Target, a bacterial DUF1499 domain-containing protein: MGLLDKFQTHVQTDDSHKNEALRTRYVAASPTAVLTWLSEQIQLAGQTVRRVDADRGEVAFTGDGWDALATVVQVDGGRTAVDFTLNREQMLGPDLGQIVNIYYEALQSKFPLRAIGNQSVER

Starting binder, a 117-residue nanobody: QLQLVESGGGLVQAGGSLRLSCTASGSILLAGWFRQGPGKEREFVASIGPSGRSTYYVDSVKGRFTISRDNAKNTLYLQMNSLKSEDTAVYYCAASYLGSPELKAHWGKGTRVTVSS

Here is the predicted structure of the unmutated complex.
């Protein structure tokens, strides 16, 4: 998983992902606040927002040679789950997992983190 | 209040180098450099993650420009080598800010870079 991760043409975060850096983050913020903030981060990262769908909690965006979907879902009164799906056609290209990591690092720094995957962060 | 102040711009001959700095008045997260050339829209140049480990560049500057940051000084840098006339632009830093509920990115006022042939 380590040295060969850069060849992956598809990355999807989830609660049980073997790579802890790609496990779903749960934050204490409304889906609207996260969507608004994430759209700004995508532009700061030099990537293009293609569509924001607040009703579905989705941001579609693209970078050079790859595309992505972020999903933002309120799971209870105190937590919003944030997930990413990234794809590229070429086997050689940017490390899709590291792209996700840029956004998860920023998210956890901006909003209170409540869980990573199935592990709650200290009460 | 977050303030971003760029410096290091100037007049330089093609093939030369400049180092731009952007000093923030507080802790910044995701950050980047953008530029606006004469008669053009503002375009992305480079970005850097909060820890400084992840960087991204527009193709036209790859191998010539290096973005970096010093979080102890709240400062973002852009080292520009092998400058070309098409690099002539006003360069802006932009960043997200840690210490407020503000969701929008913050922008500096820019520093001018002119590359002469």
């Amino acid at each position: 998983m380590g040295l060969l991760d850069k060849f992956q043409t598809h990355v999807q975060t989830d609660d049980s992902h073997k790579n802890e850096a790609l496990r779903t983050r749960y934050v204490a913020a409304s889906p609207t606040a996260v969507l608004t903030w994430l759209s700004e981060q995508i532009q700061l990262a030099g990537q293009t927002v293609r569509r924001v769908d607040a009703d579905r909690g989705e941001v579609a965006f693209t970078g050079d040679g790859w595309d992505a979907l972020a999903t933002v879902v309120q799971v209870d009164g105190g937590r919003t789950a944030v997930d990413f799906t990234l794809n590229r056609e070429q086997m050689l290209g940017p490390d899709l997992g590291q792209i996700v990591n840029i956004y998860y690092e920023a998210l956890q720094s901006k909003f209170p983190l409540r869980a990573i995957g199935n592990q709650s962060v200290e009460r | 209040q977050l303030q971003l102040v760029e410096s290091g711009g100037g007049l330089v001959q093609a093939g030369g180098s400049l180092r731009l700095s952007c000093t923030a008045s507080g802790s910044i997260l995701l950050a980047g450099w953008f530029r606006q050339g004469p008669g053009k829209e503002r375009e992305f140049v480079a970005s850097i993650g909060p820890s400084g480990r992840s960087t991204y560049y527009v193709d036209s500057v790859k191998g010539r420009f290096t973005i970096s940051r010093d979080n102890a000084k709240n400062t973002l840098y852009l080292q520009m080598n092998s400058l070309k006339s098409e690099d002539t632009a006003v360069y802006y830093c932009a960043a997200s800010y840690l210490g407020s509920p503000e969701l929008k990115a913050h922008w500096g006022k820019g520093t001018r870079v002119t590359v002469s042939s």

The site lay mainly on two helical stretches of the target, roughly T36 to A45 and Q98 to K110, where hydrophobic L44 and I102 sat among polar E40, Q41 and E105. Numbering is sequential along each chain, with no antibody scheme applied. All structures and binding effects here were computed, not measured. Each step edited the template, meaning the best design so far.

With S54Y, Y97E and A105N, the step 1 binder was predicted to grip the target far better, and became the template. Binder N105 kept alanine's backbone hydrogen bond to target E40 and added bonds to E40 and Q41, as an amide can. The other two positions kept their partners, target I102 for 54 and K110 for 97. The new bonds may have helped, but no edit was isolated.

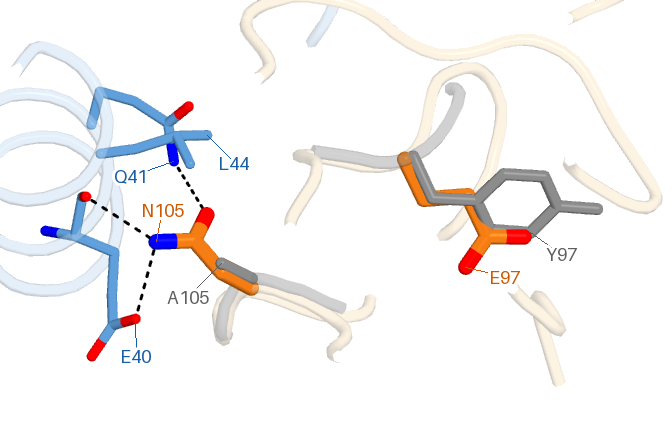
A105N and Y97E with target E40, Q41 and L44; old side chains are gray, new ones orange and target residues blue. These views use one predicted model apiece and draw its polar contacts as dashes; the text counts only contacts that most of the models share.

Step 2 tried Y56H, L103Q and N105S; binding dropped, per the model. Of asparagine's network, serine retained only a bond to target E40, while glutamine lost leucine's packing against target A33 and F111. Binder position 56 stayed peripheral.

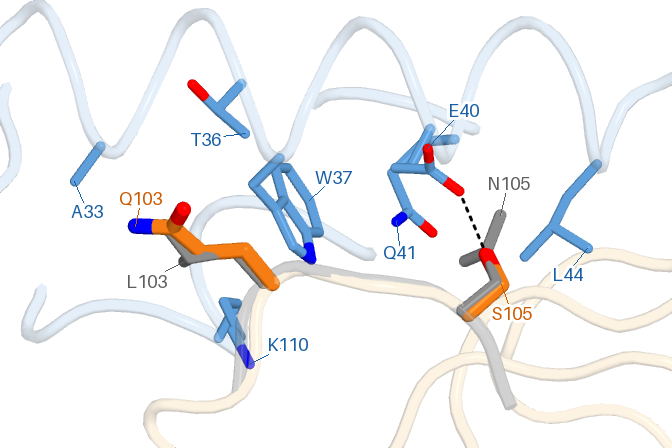
L103Q and N105S with target A33, W37, E40 and Q41.

For step 3, Y54P and P101S, the predicted outcome was a large loss of affinity. Position 54 left target I102, position 101 lost its faint touch on target K110, and the binder shifted. Moving prolines in and out may have reshaped both loops.

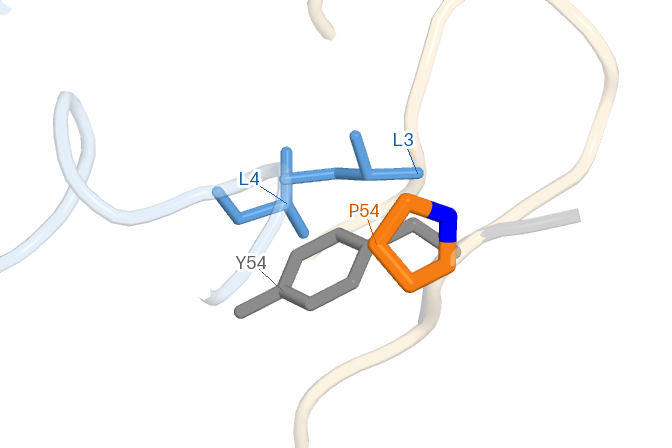
Y54P with target L3 and L4, the old binder laid onto the new pose.

By the model's reckoning, step 4's L29Y, A95L and L98I variant was a far weaker binder than the template. Binder L29 had rested against target S109 and K110, and the other two had only grazed the surface. The variant could not be placed reliably, so its contacts offered no explanation.

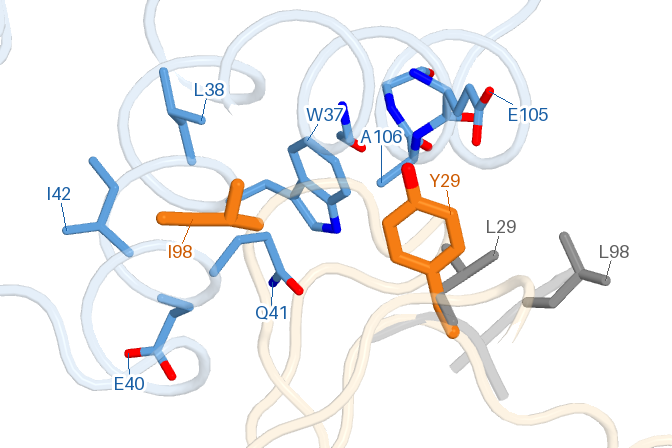
L29Y and L98I laid onto the earlier pose, with target W37, Q41 and A106.

Versus the template, Y54S, S96P and L103G in step 5 were predicted to bind far worse. Proline, lacking a hydroxyl, gave up serine's bonds to target W37 and Q41. Glycine traded leucine's packing for a backbone bond to target Q41, and position 54 stayed on target I102. Nearby backbone bonds to target K110 also went, suggesting a distorted loop.

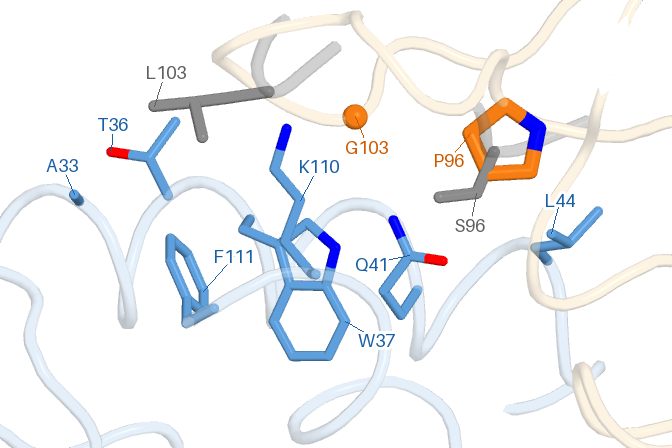
L103G and S96P with target W37, Q41, L44 and K110.

With Y54M and L103Q, the step 6 binder had a far worse modelled grip. Methionine reached target Q98 as well as I102, but glutamine lost target F111. As in step 2, binder E97 and K104 let go of target K110 and E40 respectively, hinting that the shared glutamine unsettled this loop.

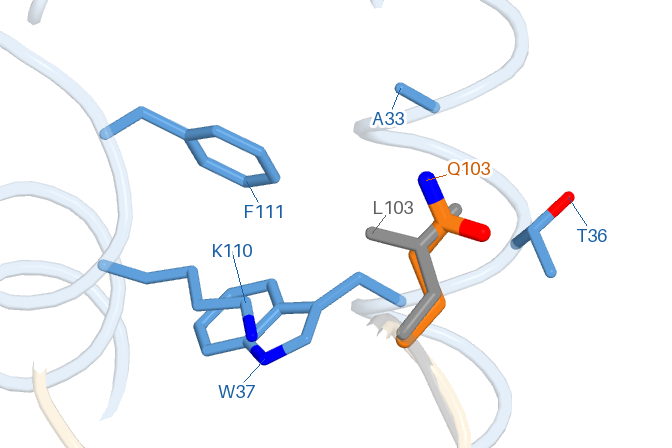
L103Q with target A33, T36, W37 and F111.

Step 7 tried L30I and Y54S; predicted binding rose, and both edits entered the template. Isoleucine kept target Q41 and L44, gave up A45, and gained I102, Y103 and A106. Position 54 lay against target I102 either way. Branching closer to the backbone plausibly fitted position 30 better between the helices, though the edits were not separated.

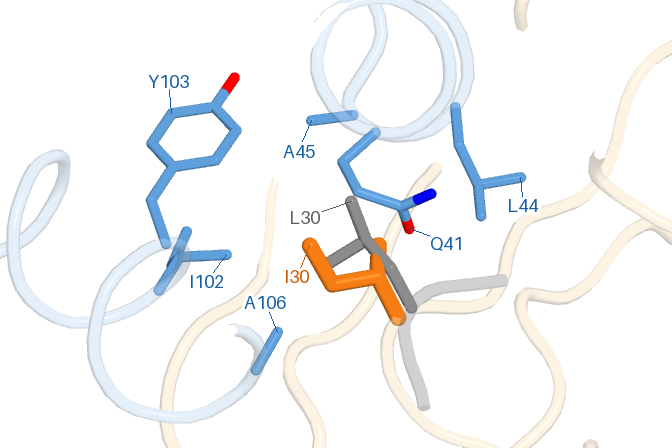
L30I with target L44, I102, Y103 and A106.

For S51R, A95Y and N105R in step 8, the prediction was a large loss of affinity. Binder S51 had hydrogen-bonded to target E105, and binder N105 to target E40 and Q41. No dependable complex emerged, so crowding by three larger side chains was only a guess.

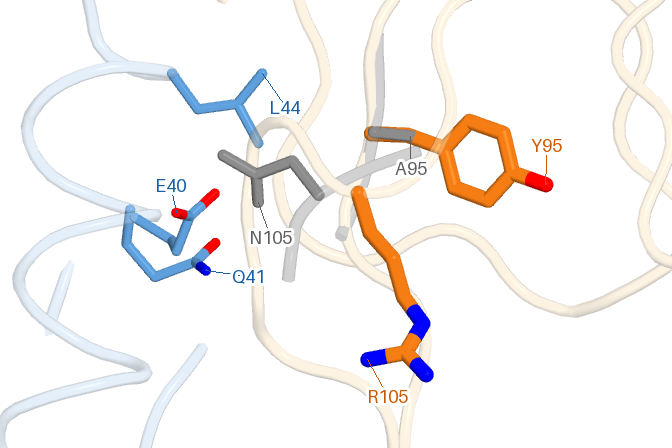
N105R and A95Y laid onto the earlier pose, with target E40, Q41 and L44.

The model rated step 9's I30Y, P50S and Y56L variant far weaker than the template. Tyrosine lost target Q41, Y103 and A106, serine left target E105 and A106, and leucine met target I102. The binder shifted, and its S47 and S51 lost their hydrogen bonds. The ring at 30 may have been too bulky.

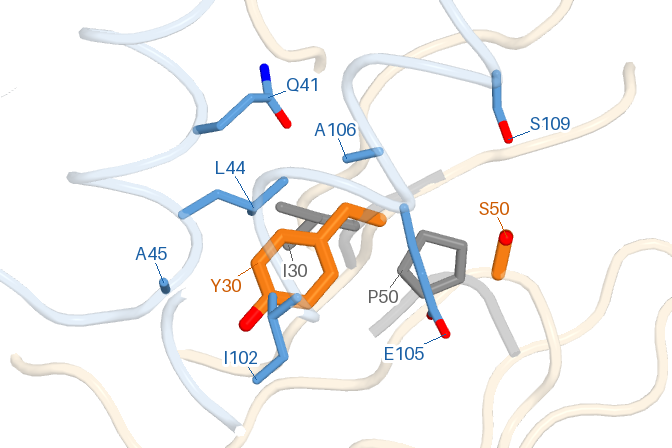
I30Y and P50S with target L44, I102, E105 and A106.

Against the template, S47L and P50S in step 10 were predicted to bind about equally well, and were not kept. Leucine exchanged a hydrogen bond to the backbone of target A45 for packing on I102. Serine at 50 lost target A106 but bonded to E105 through its own backbone. The trades may have cancelled out.

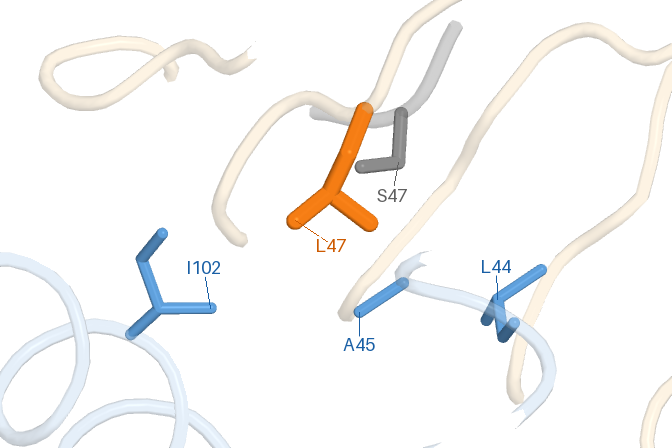
S47L with target L44, A45 and I102.

With I30F and G32S, the step 11 binder was expected to grip far worse. Phenylalanine lost target Y103, and binder S96 lost its bond to target W37, although the new serine bonded to the backbone of target L44. Extra volume near L44 perhaps cost more than that bond repaid.

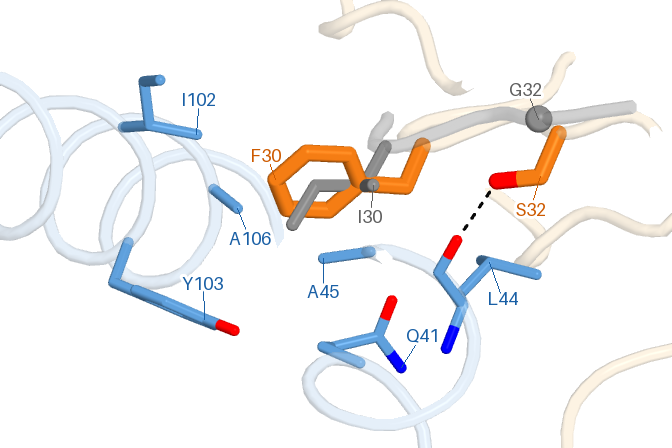
I30F and G32S with target Q41, L44 and Y103.

Step 12 tried P50Y and S96F; computed binding fell sharply. Tyrosine made no lasting contact where proline had met target E105 and A106. Phenylalanine lay against target W37, Q41 and K110 but could not replace serine's hydrogen bonds. Binder I30 also lost target Q41 and Y103, as if displaced.

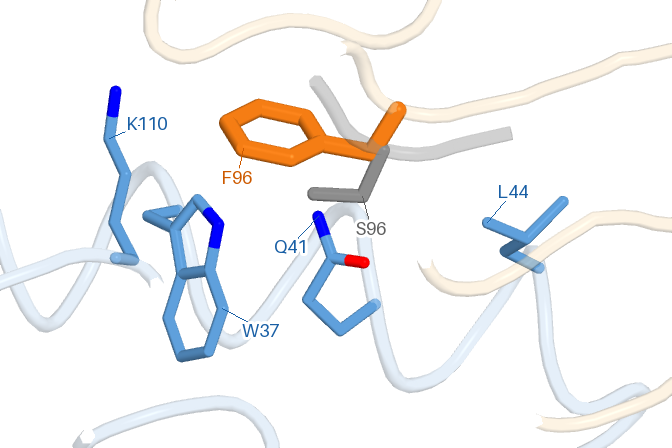
S96F with target W37, Q41 and K110.

For step 13, I30W, K104S and N105K, the predicted outcome was a large affinity loss. The edits replaced the isoleucine between the helices, a lysine salt-bridged to target E40, and the asparagine bonded beside it. Without a trustworthy pose, the cause stayed unresolved.

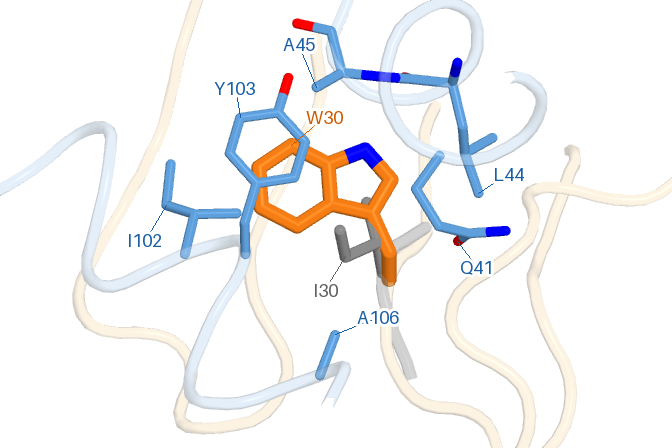
I30W laid onto the earlier pose, with target L44, I102 and Y103.

As modelled, step 14's L29F, S47I and Y56V variant was a much weaker binder than the template. Binder L29 had touched target K110, binder S47 had bonded to target A45, and binder Y56 had been marginal. The variant's placement was too uncertain to show why.

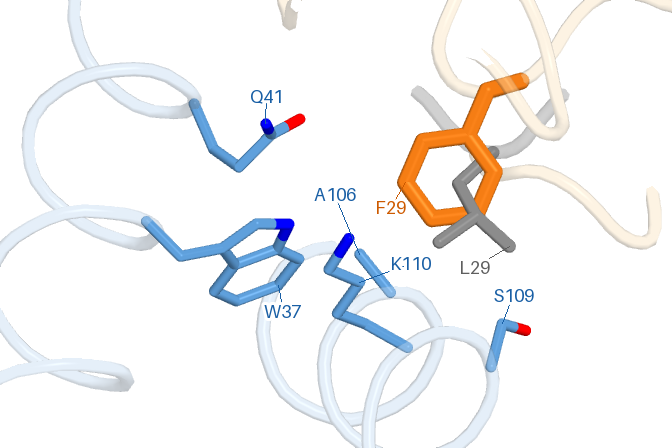
L29F with target W37, S109 and K110.

Versus the template, L103G and N105A in step 15 were predicted to bind better, and both were carried forward. Glycine gave up packing on target A33, T36, W37 and F111 for a backbone bond to Q41, and alanine shed the bonds to target E40 and Q41. Elsewhere, binder Y56 gained target W66 and P94. Local losses alone would not explain a gain; smaller side chains may have let the binder settle differently. Glycine had also appeared in step 5, so its company evidently mattered.

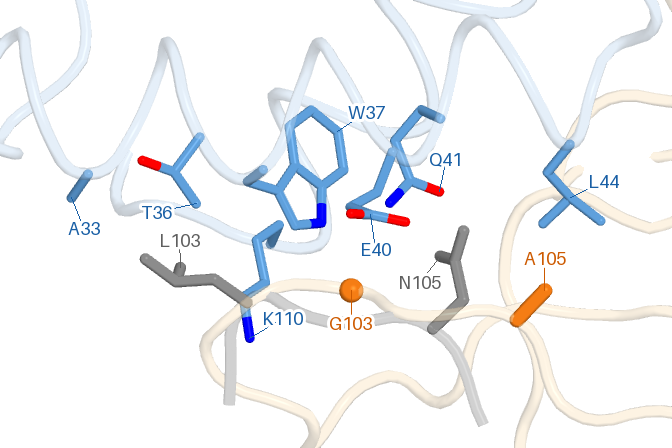
L103G and N105A with target T36, W37, E40 and Q41.

With I30W, P50K and S51R, the step 16 binder had a far poorer predicted grip. Three compact residues that had covered the target from L44 across to E105 became large ones, and no reliable pose was found. Size may have outweighed any attraction between the new positive charges and target E105.

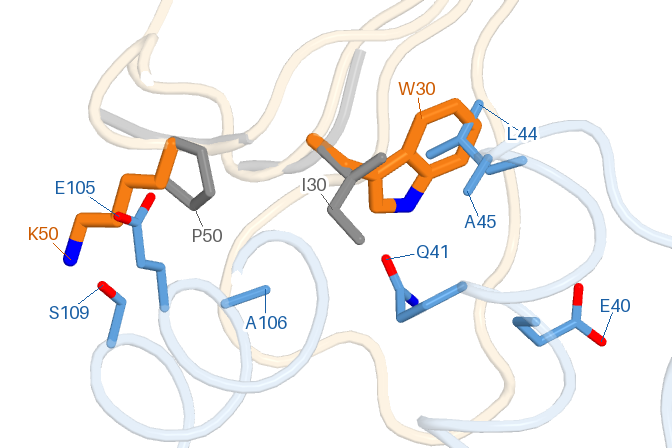
I30W and P50K laid onto the earlier pose, with target L44, E105 and A106.

Step 17 tried S47Y and G103R; binding dropped steeply, per the model. Serine had bonded to target A45, and glycine's backbone to target Q41. Such close approaches may leave little room, but there was no credible complex to check.

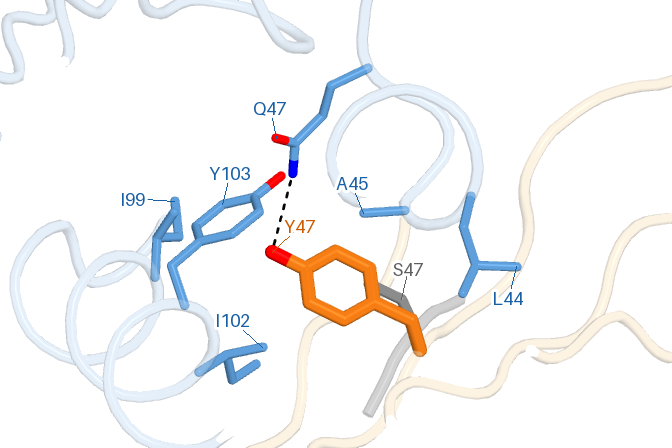
S47Y with target A45, Q47, I99 and I102.

For I30L and A105I in step 18, the prediction was a loss of affinity. Leucine lost target Q41, Y103 and A106, broadly mirroring step 7. Isoleucine at 105 gained packing on target Q43 and L44, but neighbouring binder K104 lost its salt bridge to target E40. Either edit could have been responsible.

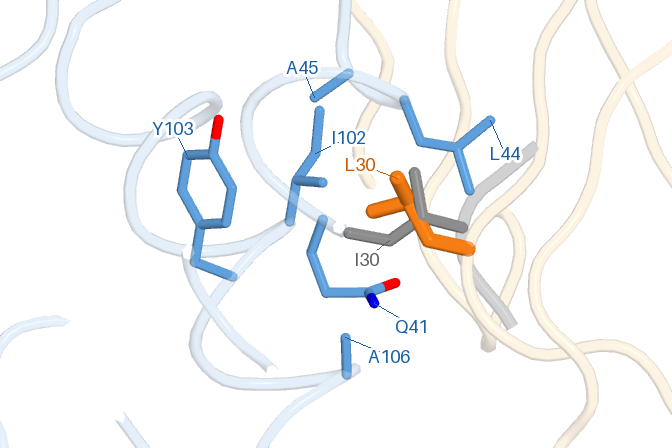
I30L with target Q41, L44, Y103 and A106.

The best design came from step 15. It differed from the start by L30I, Y97E and L103G, and was predicted to bind far better: QLQLVESGGGLVQAGGSLRLSCTASGSILIAGWFRQGPGKEREFVASIGPSGRSTYYVDSVKGRFTISRDNAKNTLYLQMNSLKSEDTAVYYCAASELGSPEGKAHWGKGTRVTVSS

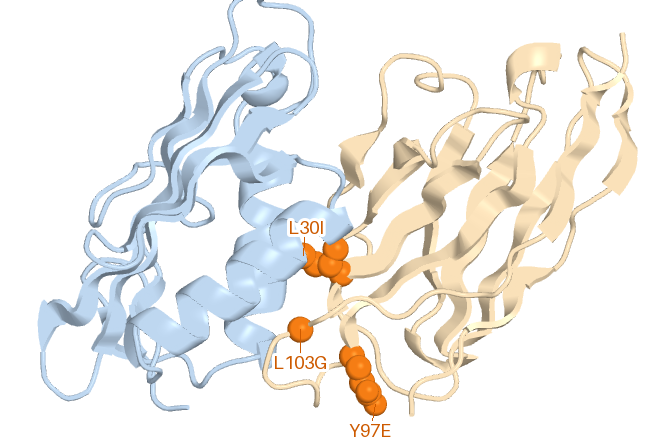
The final complex, target pale blue and binder pale orange, with side chains that differ from the start as orange spheres.

Overall, the predictions favored isoleucine at binder position 30, spanning target Q41, L44 and A45 on one helix and I102, Y103 and A106 on the other. Binder F34 and F44 covered target L44 to G46, and binder Y56 reached target W66 and P94. Small hydrogen-bonding serines suited binder 51 and 96, facing target E105 and Q41, while binder R53 and K104 paired with target E105 and E40. Glycine at binder 103 with alanine at 105 was the preferred pairing, and leucine at 47 with serine at 50 was tolerated.

The predictions disfavored variants with aromatics at binder 30, large residues at 50 or 51, replacements for S96, proline at 54, glutamine or arginine at 103, or long positive side chains at 105. Each came with other edits, so the recurring patterns, above all at position 30, deserve the most weight.